Client: The patch I want to bind is awkward: bulky aromatic and greasy side chains sit right beside acids, so a binder has to satisfy both oil and charge. The target is a protease inhibitor from Marfavirus, possibly one domain of it.
Target sequence: MSVTGKTFKLTDEKFKEYLGRYSTIAEVFVECNPTNLPFKVLACDEGGNILAIEIPGGKVLRADEDELSEYWCIFLDTAYNRDMPGFHLVEADPVVAPSEEETGYYVLTVNKDSKAILGPLTSKDAYEFAERQALNAVPEVVVQVLKIEATASVEVKFK
Starting nanobody, our first working design: QVQLQESGGGLVQAGGSLRLSCAASGRTVSGFLMGWFRQAPGKEREFVAAINIASGNTYDADSVKGRFAISRDNAKNTVYLQMNSLKPEDTAVYYCAATENPQYKPEVRHFDYWGQGTQVTVSS

Co-folded model of the target and the binder:
Amino acid sequence: MSVTGKTFKLTDEKFKEYLGRYSTIAEVFVECNPTNLPFKVLACDEGGNILAIEIPGGKVLRADEDELSEYWCIFLDTAYNRDMPGFHLVEADPVVAPSEEETGYYVLTVNKDSKAILGPLTSKDAYEFAERQALNAVPEVVVQVLKIEATASVEVKFK
Amino acid sequence: QVQLQESGGGLVQAGGSLRLSCAASGRTVSGFLMGWFRQAPGKEREFVAAINIASGNTYDADSVKGRFAISRDNAKNTVYLQMNSLKPEDTAVYYCAATENPQYKPEVRHFDYWGQGTQVTVSS
């Protein structure tokens, strides 16, 4: 019934549609979540329509407020029911750091004139550093967290 | 490209009941919000009730909550408004309406398709 407290993301197909920014919800969503990170549901109405969400980094979007004043919900209940027309939200794990013991994460920072890579880090440290970089970055800077998932002993020489 | 046809209006005494129907044709309405607005003489058209065709979720204006019930029959592409405990202030032309944008608040400007209306008159 209620999905309050659960974490979702747009399907890749729907997010691609959102990048066209054809609706106010799409525009606002993309502006605060340009990489389609999983978001947390903060509130629903009695019918299960999603009224408020929290984007990683703490930005909150609420229906009936600010730029969304014309909307009574951000997402319909049908959006997260795979059997319904208009399905486009899939449940996802929250954006959290894995165990501190796990390393092999890197933060890549790309700006106009340079690239920098920091690591290896734990997932926690990599995501915390990336968030600080993004908060302090000018618009042209791209910050990514990278995980080396497979390593051939010979090919790793590229890292 | 969607046509809406209301039926079921008429004259009824206060405290009585009436059932309105709205049949949709022209294309599927599977993702639409469908519902009813009403307009009394000298007043603006106001929201009454709506149903999300896909989910079956319903929404009622406070003035009719507990007295009116909206329902659907997807096989017939039809929505119904059951009106109970009718009052003289429920006298109005009732319009069926539908929108492809069910996330918007249920206001006249957000509905794309409209029926011609059916008169409901509640006598005291």

Consultant: Bear in mind that the structures, and every gain, loss or tie we discuss, come from computation, not from measurement; whether any of these designs really binds is unknown. Numbering runs sequentially along each chain. At the start, the binder's CDR3 lies against the target's D64 and E70 to L76, while CDR2 reaches G47, N49, W72, D77 and P85.

Client: The first round is N57R+K105Q+P106T+R109H, one edit in CDR2 and three in CDR3. Good idea or bad idea for binding?

Consultant: Bad idea; predicted binding drops sharply, and the working design stays as it was. The binder's K105 pairs its charge with the target's D64, and R109 does the same with E70. N57 hydrogen-bonds to D77, and P106 rests on W72. The model finds no reliable placement for the variant. Losing positive charge beside those acids may contribute, but four edits moved together.

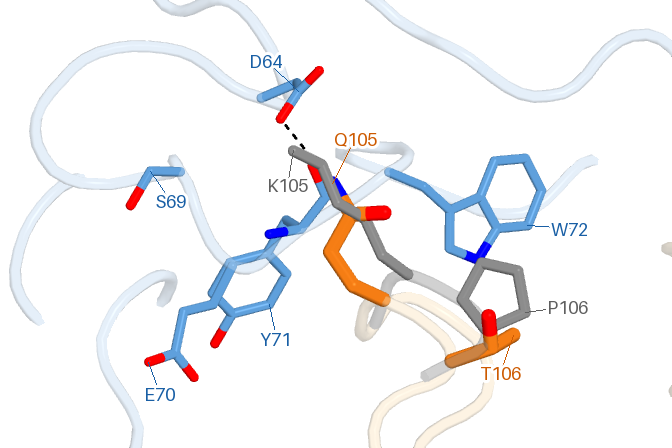
K105Q+P106T beside target residues D64, S69, E70, Y71 and W72, with the old side chains gray, the new ones orange and the target blue. These views use one predicted model apiece and draw its polar contacts as dashes; some don't hold up in repeat predictions, and the text doesn't count them.

Client: Next, Y59F in CDR2. If that were the only difference from the working design, would binding remain the same?

Consultant: Yes, predicted binding remains about the same, and Y59 stays. The tyrosine hydrogen-bonds to the target's N49 and lies against W72. Phenylalanine has no hydroxyl, so the N49 bond goes, but its ring still covers W72. The inference is that this bond matters little here.

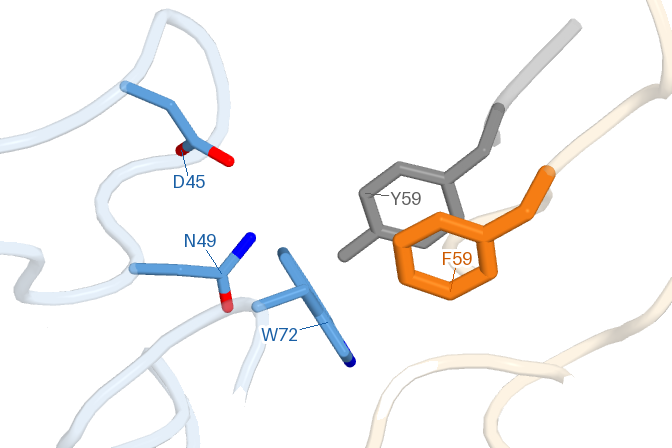
Y59F with target residues D45, N49 and W72.

Client: Give a verdict on N57K+Y59Q+P102G+P106L, two edits in CDR2 and two in CDR3: tighter, looser or same?

Consultant: Same, by prediction, so none is carried forward. K57 gains a salt bridge with the target's D77 and keeps its bond to the backbone of G47. Against that, Q59 loses N49, G102 loses its packing on L76, and L106 no longer holds W72 as P106 did. G102 does keep its backbone hydrogen bond to W72. Gains and losses may simply offset.

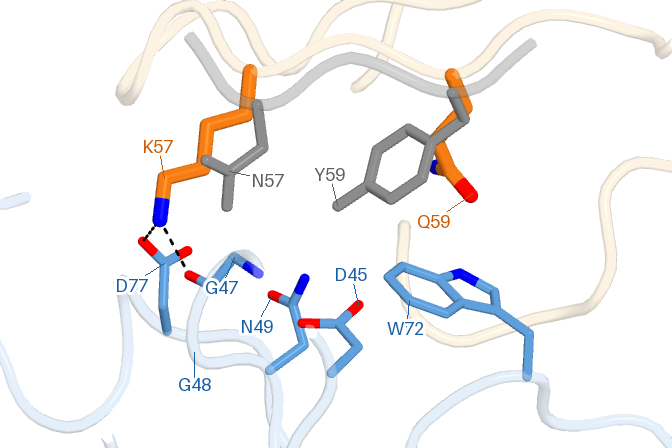
N57K+Y59Q with target residues D45, G47, G48, N49, W72 and D77.

Client: Could S55G+Y59K in CDR2, plus Y104Q in CDR3, cost the binder some of its grip on the target?

Consultant: Yes, the predicted grip loosens, and the working design is unchanged. Y104 packs on the target's E70 and Y71 and hydrogen-bonds to Y71; Q104 keeps only the packing on Y71. K59 still lies on W72 but loses N49, and G55 gives up a faint contact with D77 and T78. Glutamine's lack of an aromatic ring may hurt at 104, though the round can't isolate it.

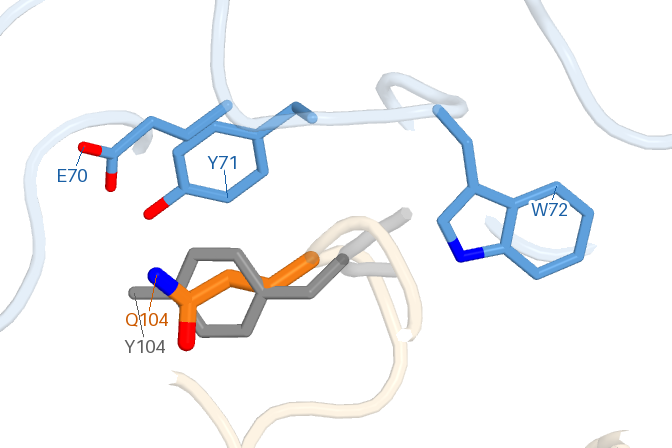
Y104Q with target residues E70, Y71 and W72.

Client: Hey, A54G+P102G+Q103L+E107L, with A54 in CDR2 and the rest in CDR3: good idea or bad idea for binding?

Consultant: Bad idea; the predicted loss is large, and nothing is kept. A54 packs on the target's P85 and P102 on L76. Q103 spans Y71, C73 and L76, and its side chain hydrogen-bonds to the backbone of I74. E107 sits near E70, acid beside acid. No trustworthy pose emerges for the variant. Leucine can't make Q103's side-chain hydrogen bond, which is one possible reason among four edits.

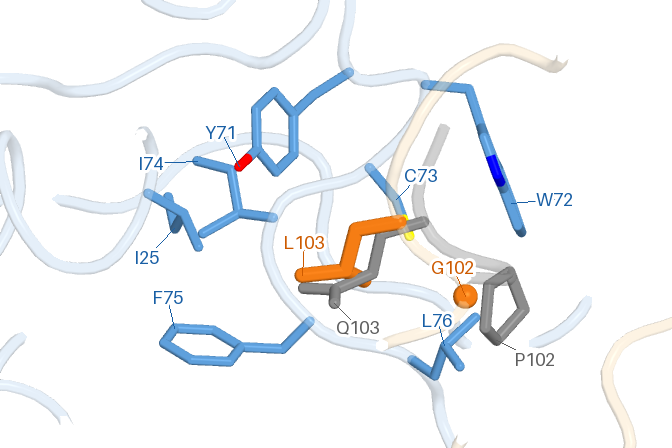
P102G+Q103L with target residues I25, Y71, W72, C73, I74, F75 and L76.

Client: If N52E in CDR2 and Q103N+Y104K in CDR3 were the only differences from the working design, would binding remain the same?

Consultant: No, it is predicted to decrease, so the working design stands. K104 forms a salt bridge with the target's E70 but loses the tyrosine's hydrogen bond to Y71. N103 keeps the bond to I74's backbone and gives up packing on L76. N52 has only faint contacts, whereas E52 brings a negative charge close to D77. That repulsion is a plausible cost, not a proven one.

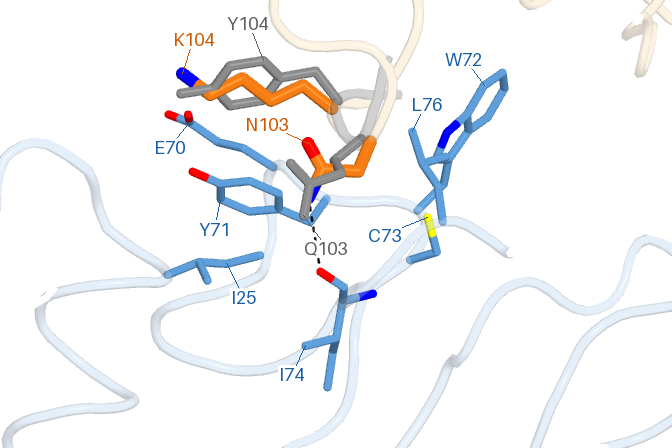
Q103N+Y104K with target residues I25, E70, Y71, W72, C73, I74 and L76.

Client: Give a verdict on G31N in CDR1 with N101E+Q103N+Y104L in CDR3: tighter, looser or same binding?

Consultant: Tighter, by prediction, and all four edits join the working design. N31 now packs on the target's P85, where G31 touches nothing steadily. L104 keeps the tyrosine's packing on E70 and Y71 and adds a backbone hydrogen bond to W72. N103 again keeps its bond to I74's backbone, and E101 grazes S23 and Y71. CDR2 loses hydrogen bonds to G47, N49 and D77, so the contacts are mixed, and the credit can't be divided.

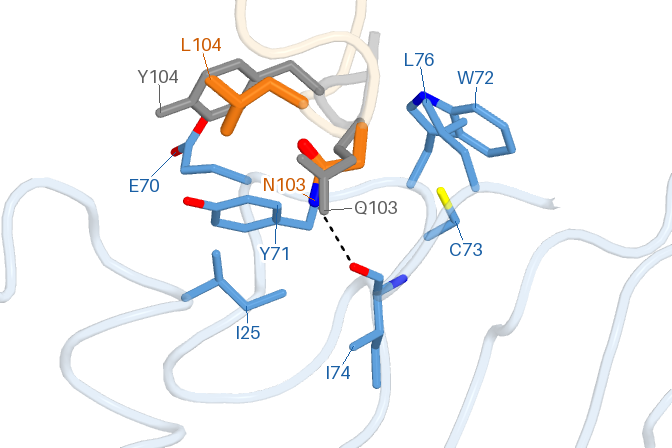
Q103N+Y104L with target residues I25, E70, Y71, W72, C73, I74 and L76.

Client: Could S30D in CDR1 with N103I+H110Y in CDR3 cost the binder some of its grip?

Consultant: Yes, the modelled grip loosens, and these edits are dropped. I103 touches more greasy surface, including the target's I25 and L76, but loses the side-chain bond to I74's backbone. D30 loses S30's packing on P85. Y110 still packs on E70 without H110's hydrogen bond, and R109's salt bridge with E70 disappears too. The extra oily contact apparently doesn't repay those polar losses.

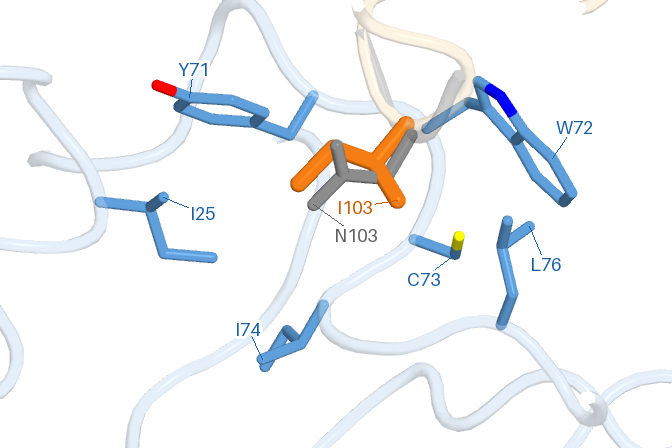
N103I with target residues I25, Y71, W72, C73, I74 and L76.

Client: A54G in CDR2 and N103L+L104Y in CDR3: good idea or bad idea?

Consultant: Bad idea; predicted binding falls a long way, and the working design holds. At stake are A54's packing on the target's P85, N103's bond to I74's backbone, and L104's place against E70 and Y71. The model can't position the variant with confidence, so its new contacts can't be read. Leucine at 103 again lacks a polar group for I74, a possible factor.

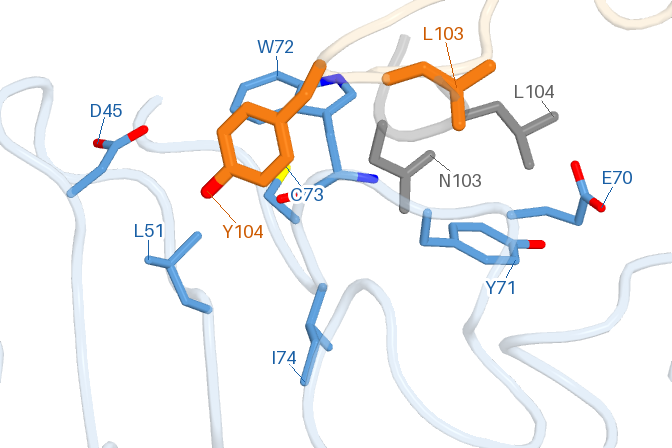
N103L+L104Y laid onto the earlier design's pose, with target residues D45, L51, E70, Y71, W72, C73 and I74.

Client: If N103F in CDR3 were the only difference from the working design, would binding remain the same?

Consultant: No, it is predicted to decrease greatly, so N103 stays. This edit stands alone, so the loss belongs to it. N103 packs on the target's Y71 and C73 while its side chain bonds to the backbone of I74. Phenylalanine is larger and can't make that side-chain bond, which likely matters, although the variant yields no dependable pose to confirm it.

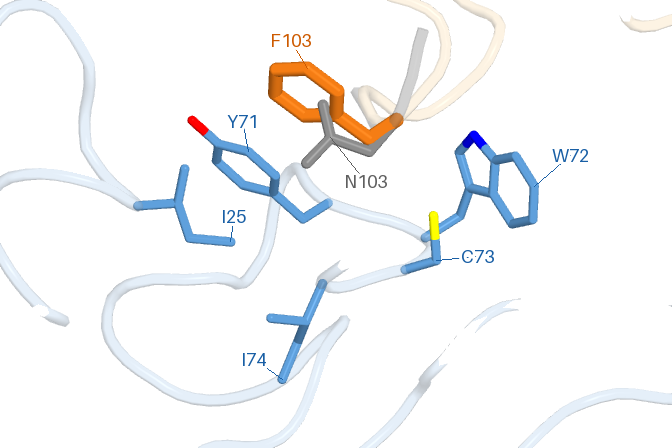
N103F with target residues I25, Y71, W72, C73 and I74.

Client: Give a verdict on N57P in CDR2 with L104K+K105P in CDR3: tighter, looser or same?

Consultant: Much looser, by prediction; none is adopted. K105 is the richest contact here: a salt bridge with the target's D64, hydrogen bonds to S69 and E70, and packing on Y71 and W72. Proline has no charge to offer D64, a likely part of the problem. N57 makes only faint contacts by now, and L104 packs on E70 and Y71. The variant's own pose is too uncertain to interpret.

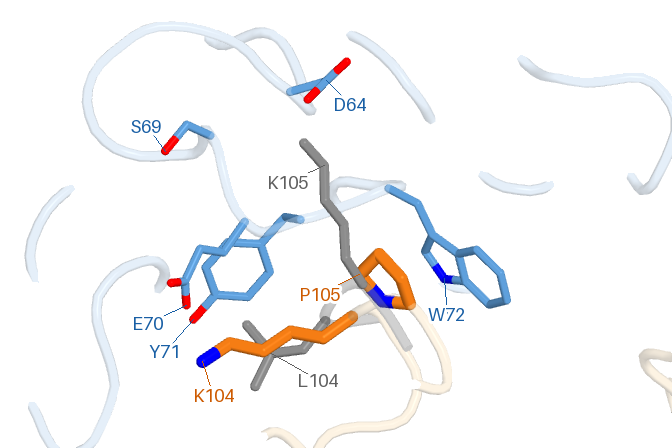
L104K+K105P with target residues D64, S69, E70, Y71 and W72.

Client: Could N103Y+E107Y+R109F+H110N, all in CDR3, cost the binder some of its grip?

Consultant: Yes, a great deal of it is predicted to go, and the working design is kept. Y103 packs on the target's I25, Y71 and C73 but loses the side-chain bond to I74's backbone. F109 can't replace R109's salt bridge with E70, and N110 loses H110's contacts with that same acid. Y107 touches nothing steadily. Emptying the surroundings of E70 is a reasonable suspect, though the edits aren't separated.

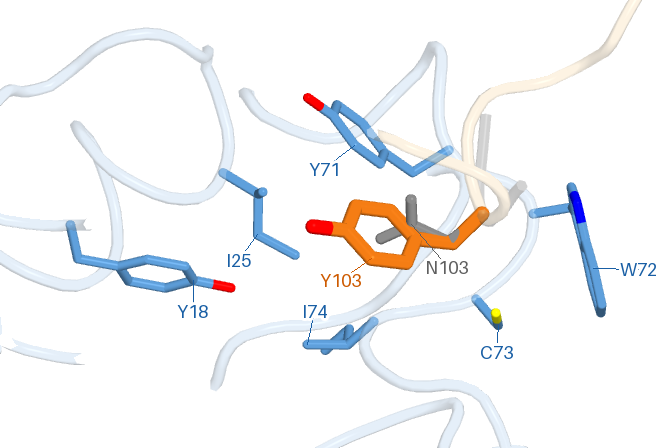
N103Y with target residues Y18, I25, Y71, W72, C73 and I74.

Client: Hey, N31T in CDR1 and L104Y+K105P in CDR3: good idea or bad idea for binding?

Consultant: Bad idea; the computed drop is large, and all three are left out. N31 packs on the target's P85, L104 on E70 and Y71, and K105 ties into D64, S69 and E70. With the variant poorly placed by the model, the best inference is again that proline can't supply K105's charge. The other two edits may share the blame.

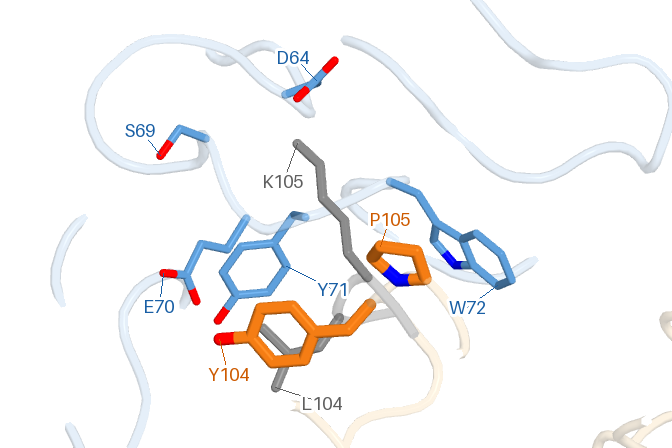
L104Y+K105P with target residues D64, S69, E70, Y71 and W72.

Client: If N52W in CDR2 were the only difference from the working design, would binding remain the same?

Consultant: No, it is predicted to increase, and W52 enters the working design. N52 barely reaches the target's L76, while W52 packs on both W72 and L76. A large aromatic side chain suits this greasy spot, and here a single edit earns the credit. Y59 loses its packing on W72, and E101 gains a hydrogen bond to Y71.

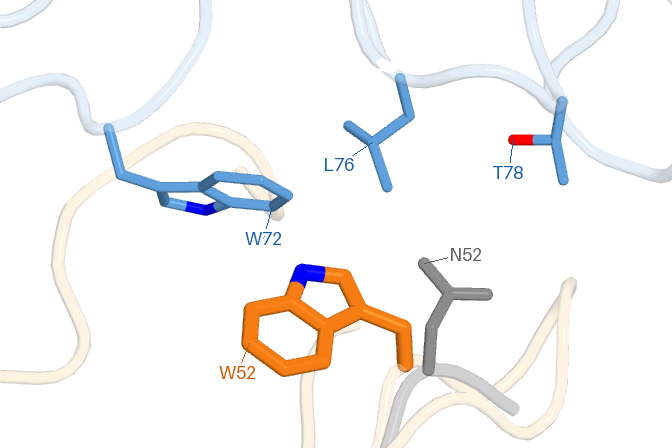
N52W with target residues W72, L76 and T78.

Client: Give a verdict on E107T in CDR3: tighter, looser or same binding?

Consultant: About the same, by prediction, so E107 remains. Threonine removes a negative charge sitting close to the target's E70 but makes no steady contact of its own. E101's hydrogen bond to Y71 also vanishes, which may cancel any relief.

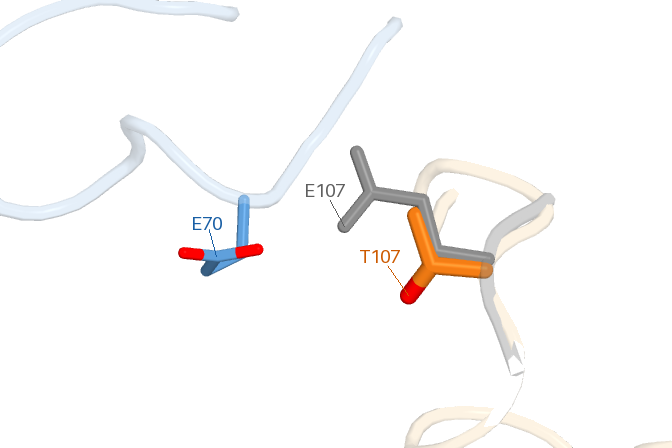
E107T with target residue E70.

Client: Could E101H+K105G+R109W, all in CDR3, cost the binder some of its grip?

Consultant: Yes, the predicted loss is severe, and the working design stays put. The edits remove E101's hydrogen bond to the target's Y71, K105's salt bridge with D64 and R109's salt bridge with E70. Neither glycine nor tryptophan carries a charge to answer those acids, which probably weighs heavily. No convincing pose is available for the variant.

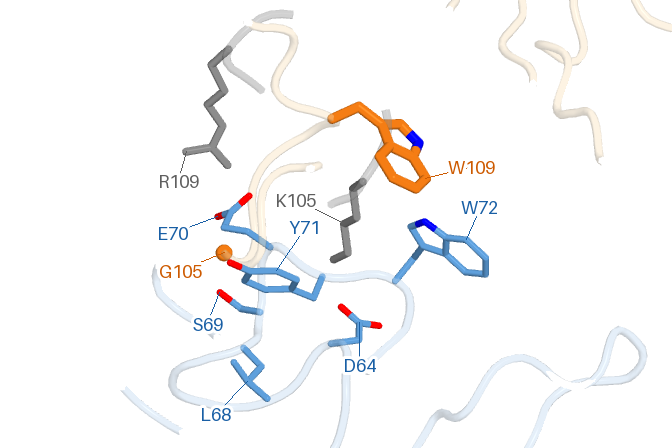
K105G+R109W laid onto the earlier design's pose, with target residues D64, L68, S69, E70, Y71 and W72.

Client: S30I+L33A in CDR1 and T99L at the start of CDR3: good idea or bad idea?

Consultant: Good idea; predicted affinity rises, and all three are carried forward. I30 still packs on the target's P85, as S30 does, but offers a greasier surface. Positions 33 and 99 make no steady contact before or after. Nearby, N31 trades packing on G86 for a hydrogen bond to its backbone, and E101 adds packing on Y71. Which edit drives the gain is unresolved.

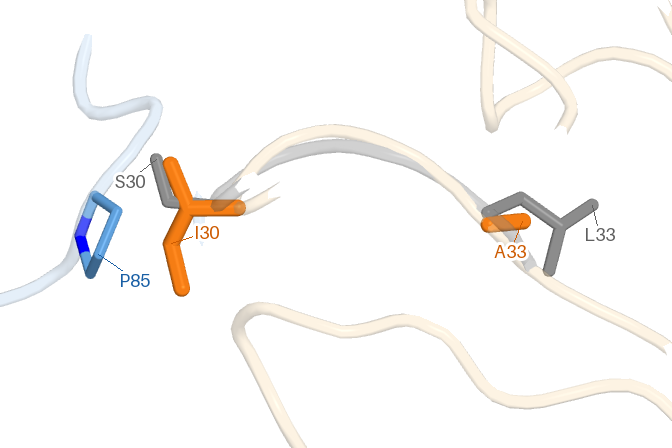
S30I+L33A with target residue P85.

Client: If W52E in CDR2 and E101N+L104R+E107R in CDR3 were the only differences, would binding remain the same?

Consultant: No, it is predicted to decrease greatly, so the working design is unchanged. E52 swaps packing on the target's W72 and L76 for a like charge near D77. N101 loses Y71, and R104 keeps Y71 but not E70. R107 does gain a salt bridge with E70, yet H110 loses its hydrogen bond there. One new charge pair evidently doesn't cover the combined losses.

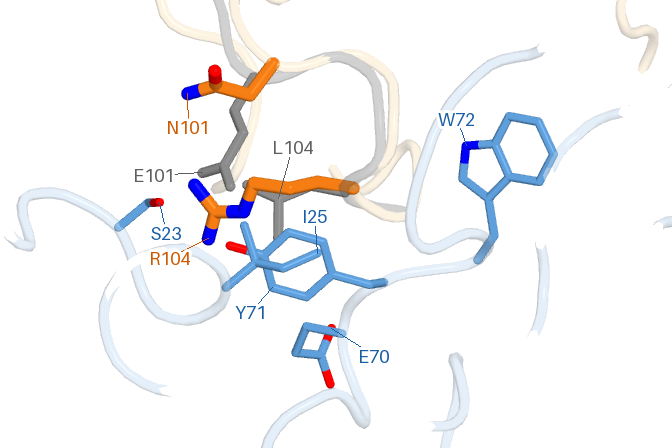
E101N+L104R with target residues S23, I25, E70, Y71 and W72.

Client: So which design comes out on top?

Consultant: The working design that gained S30I+L33A+T99L is the overall best, and it is predicted to bind far better than the start. It differs by S30I+G31N+L33A+N52W+T99L+N101E+Q103N+Y104L.
Final sequence: QVQLQESGGGLVQAGGSLRLSCAASGRTVINFAMGWFRQAPGKEREFVAAIWIASGNTYDADSVKGRFAISRDNAKNTVYLQMNSLKPEDTAVYYCAALEEPNLKPEVRHFDYWGQGTQVTVSS

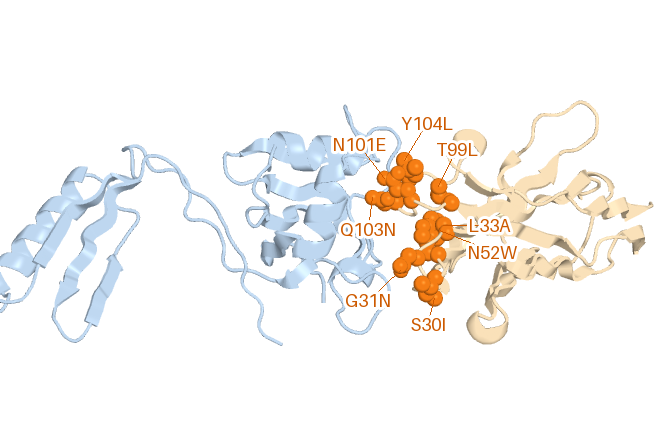
The whole final complex, target pale blue and binder pale orange, with side chains that differ from the start as orange spheres.

Client: What does this target want from a binder?

Consultant: The predictions favor a CDR3 that answers acid with base. Keep lysine at 105 for D64 and arginine at 109 for E70; every round replacing either falls far behind, though always alongside other edits. Keep H110 near E70 too, with the same caveat.

At 103, favor a compact polar side chain that can bond to I74's backbone. Asparagine serves, and glutamine does in the start; phenylalanine alone is strongly disfavored, and rounds with leucine, isoleucine or tyrosine also lose. At 104, leucine sits in the best design, while lysine, arginine and glutamine appear only in losing rounds.

In CDR2, put a large aromatic at 52 against W72 and L76, the clearest single gain, and avoid an acid there, near D77. Keep A54 against P85, since both rounds with glycine lose badly, albeit in company. Position 59 tolerates phenylalanine.

In CDR1, isoleucine at 30 and asparagine at 31 suit the P85 and G86 edge, though neither is tested alone. Finally, don't expect much from simply removing E107's charge: threonine there changes little.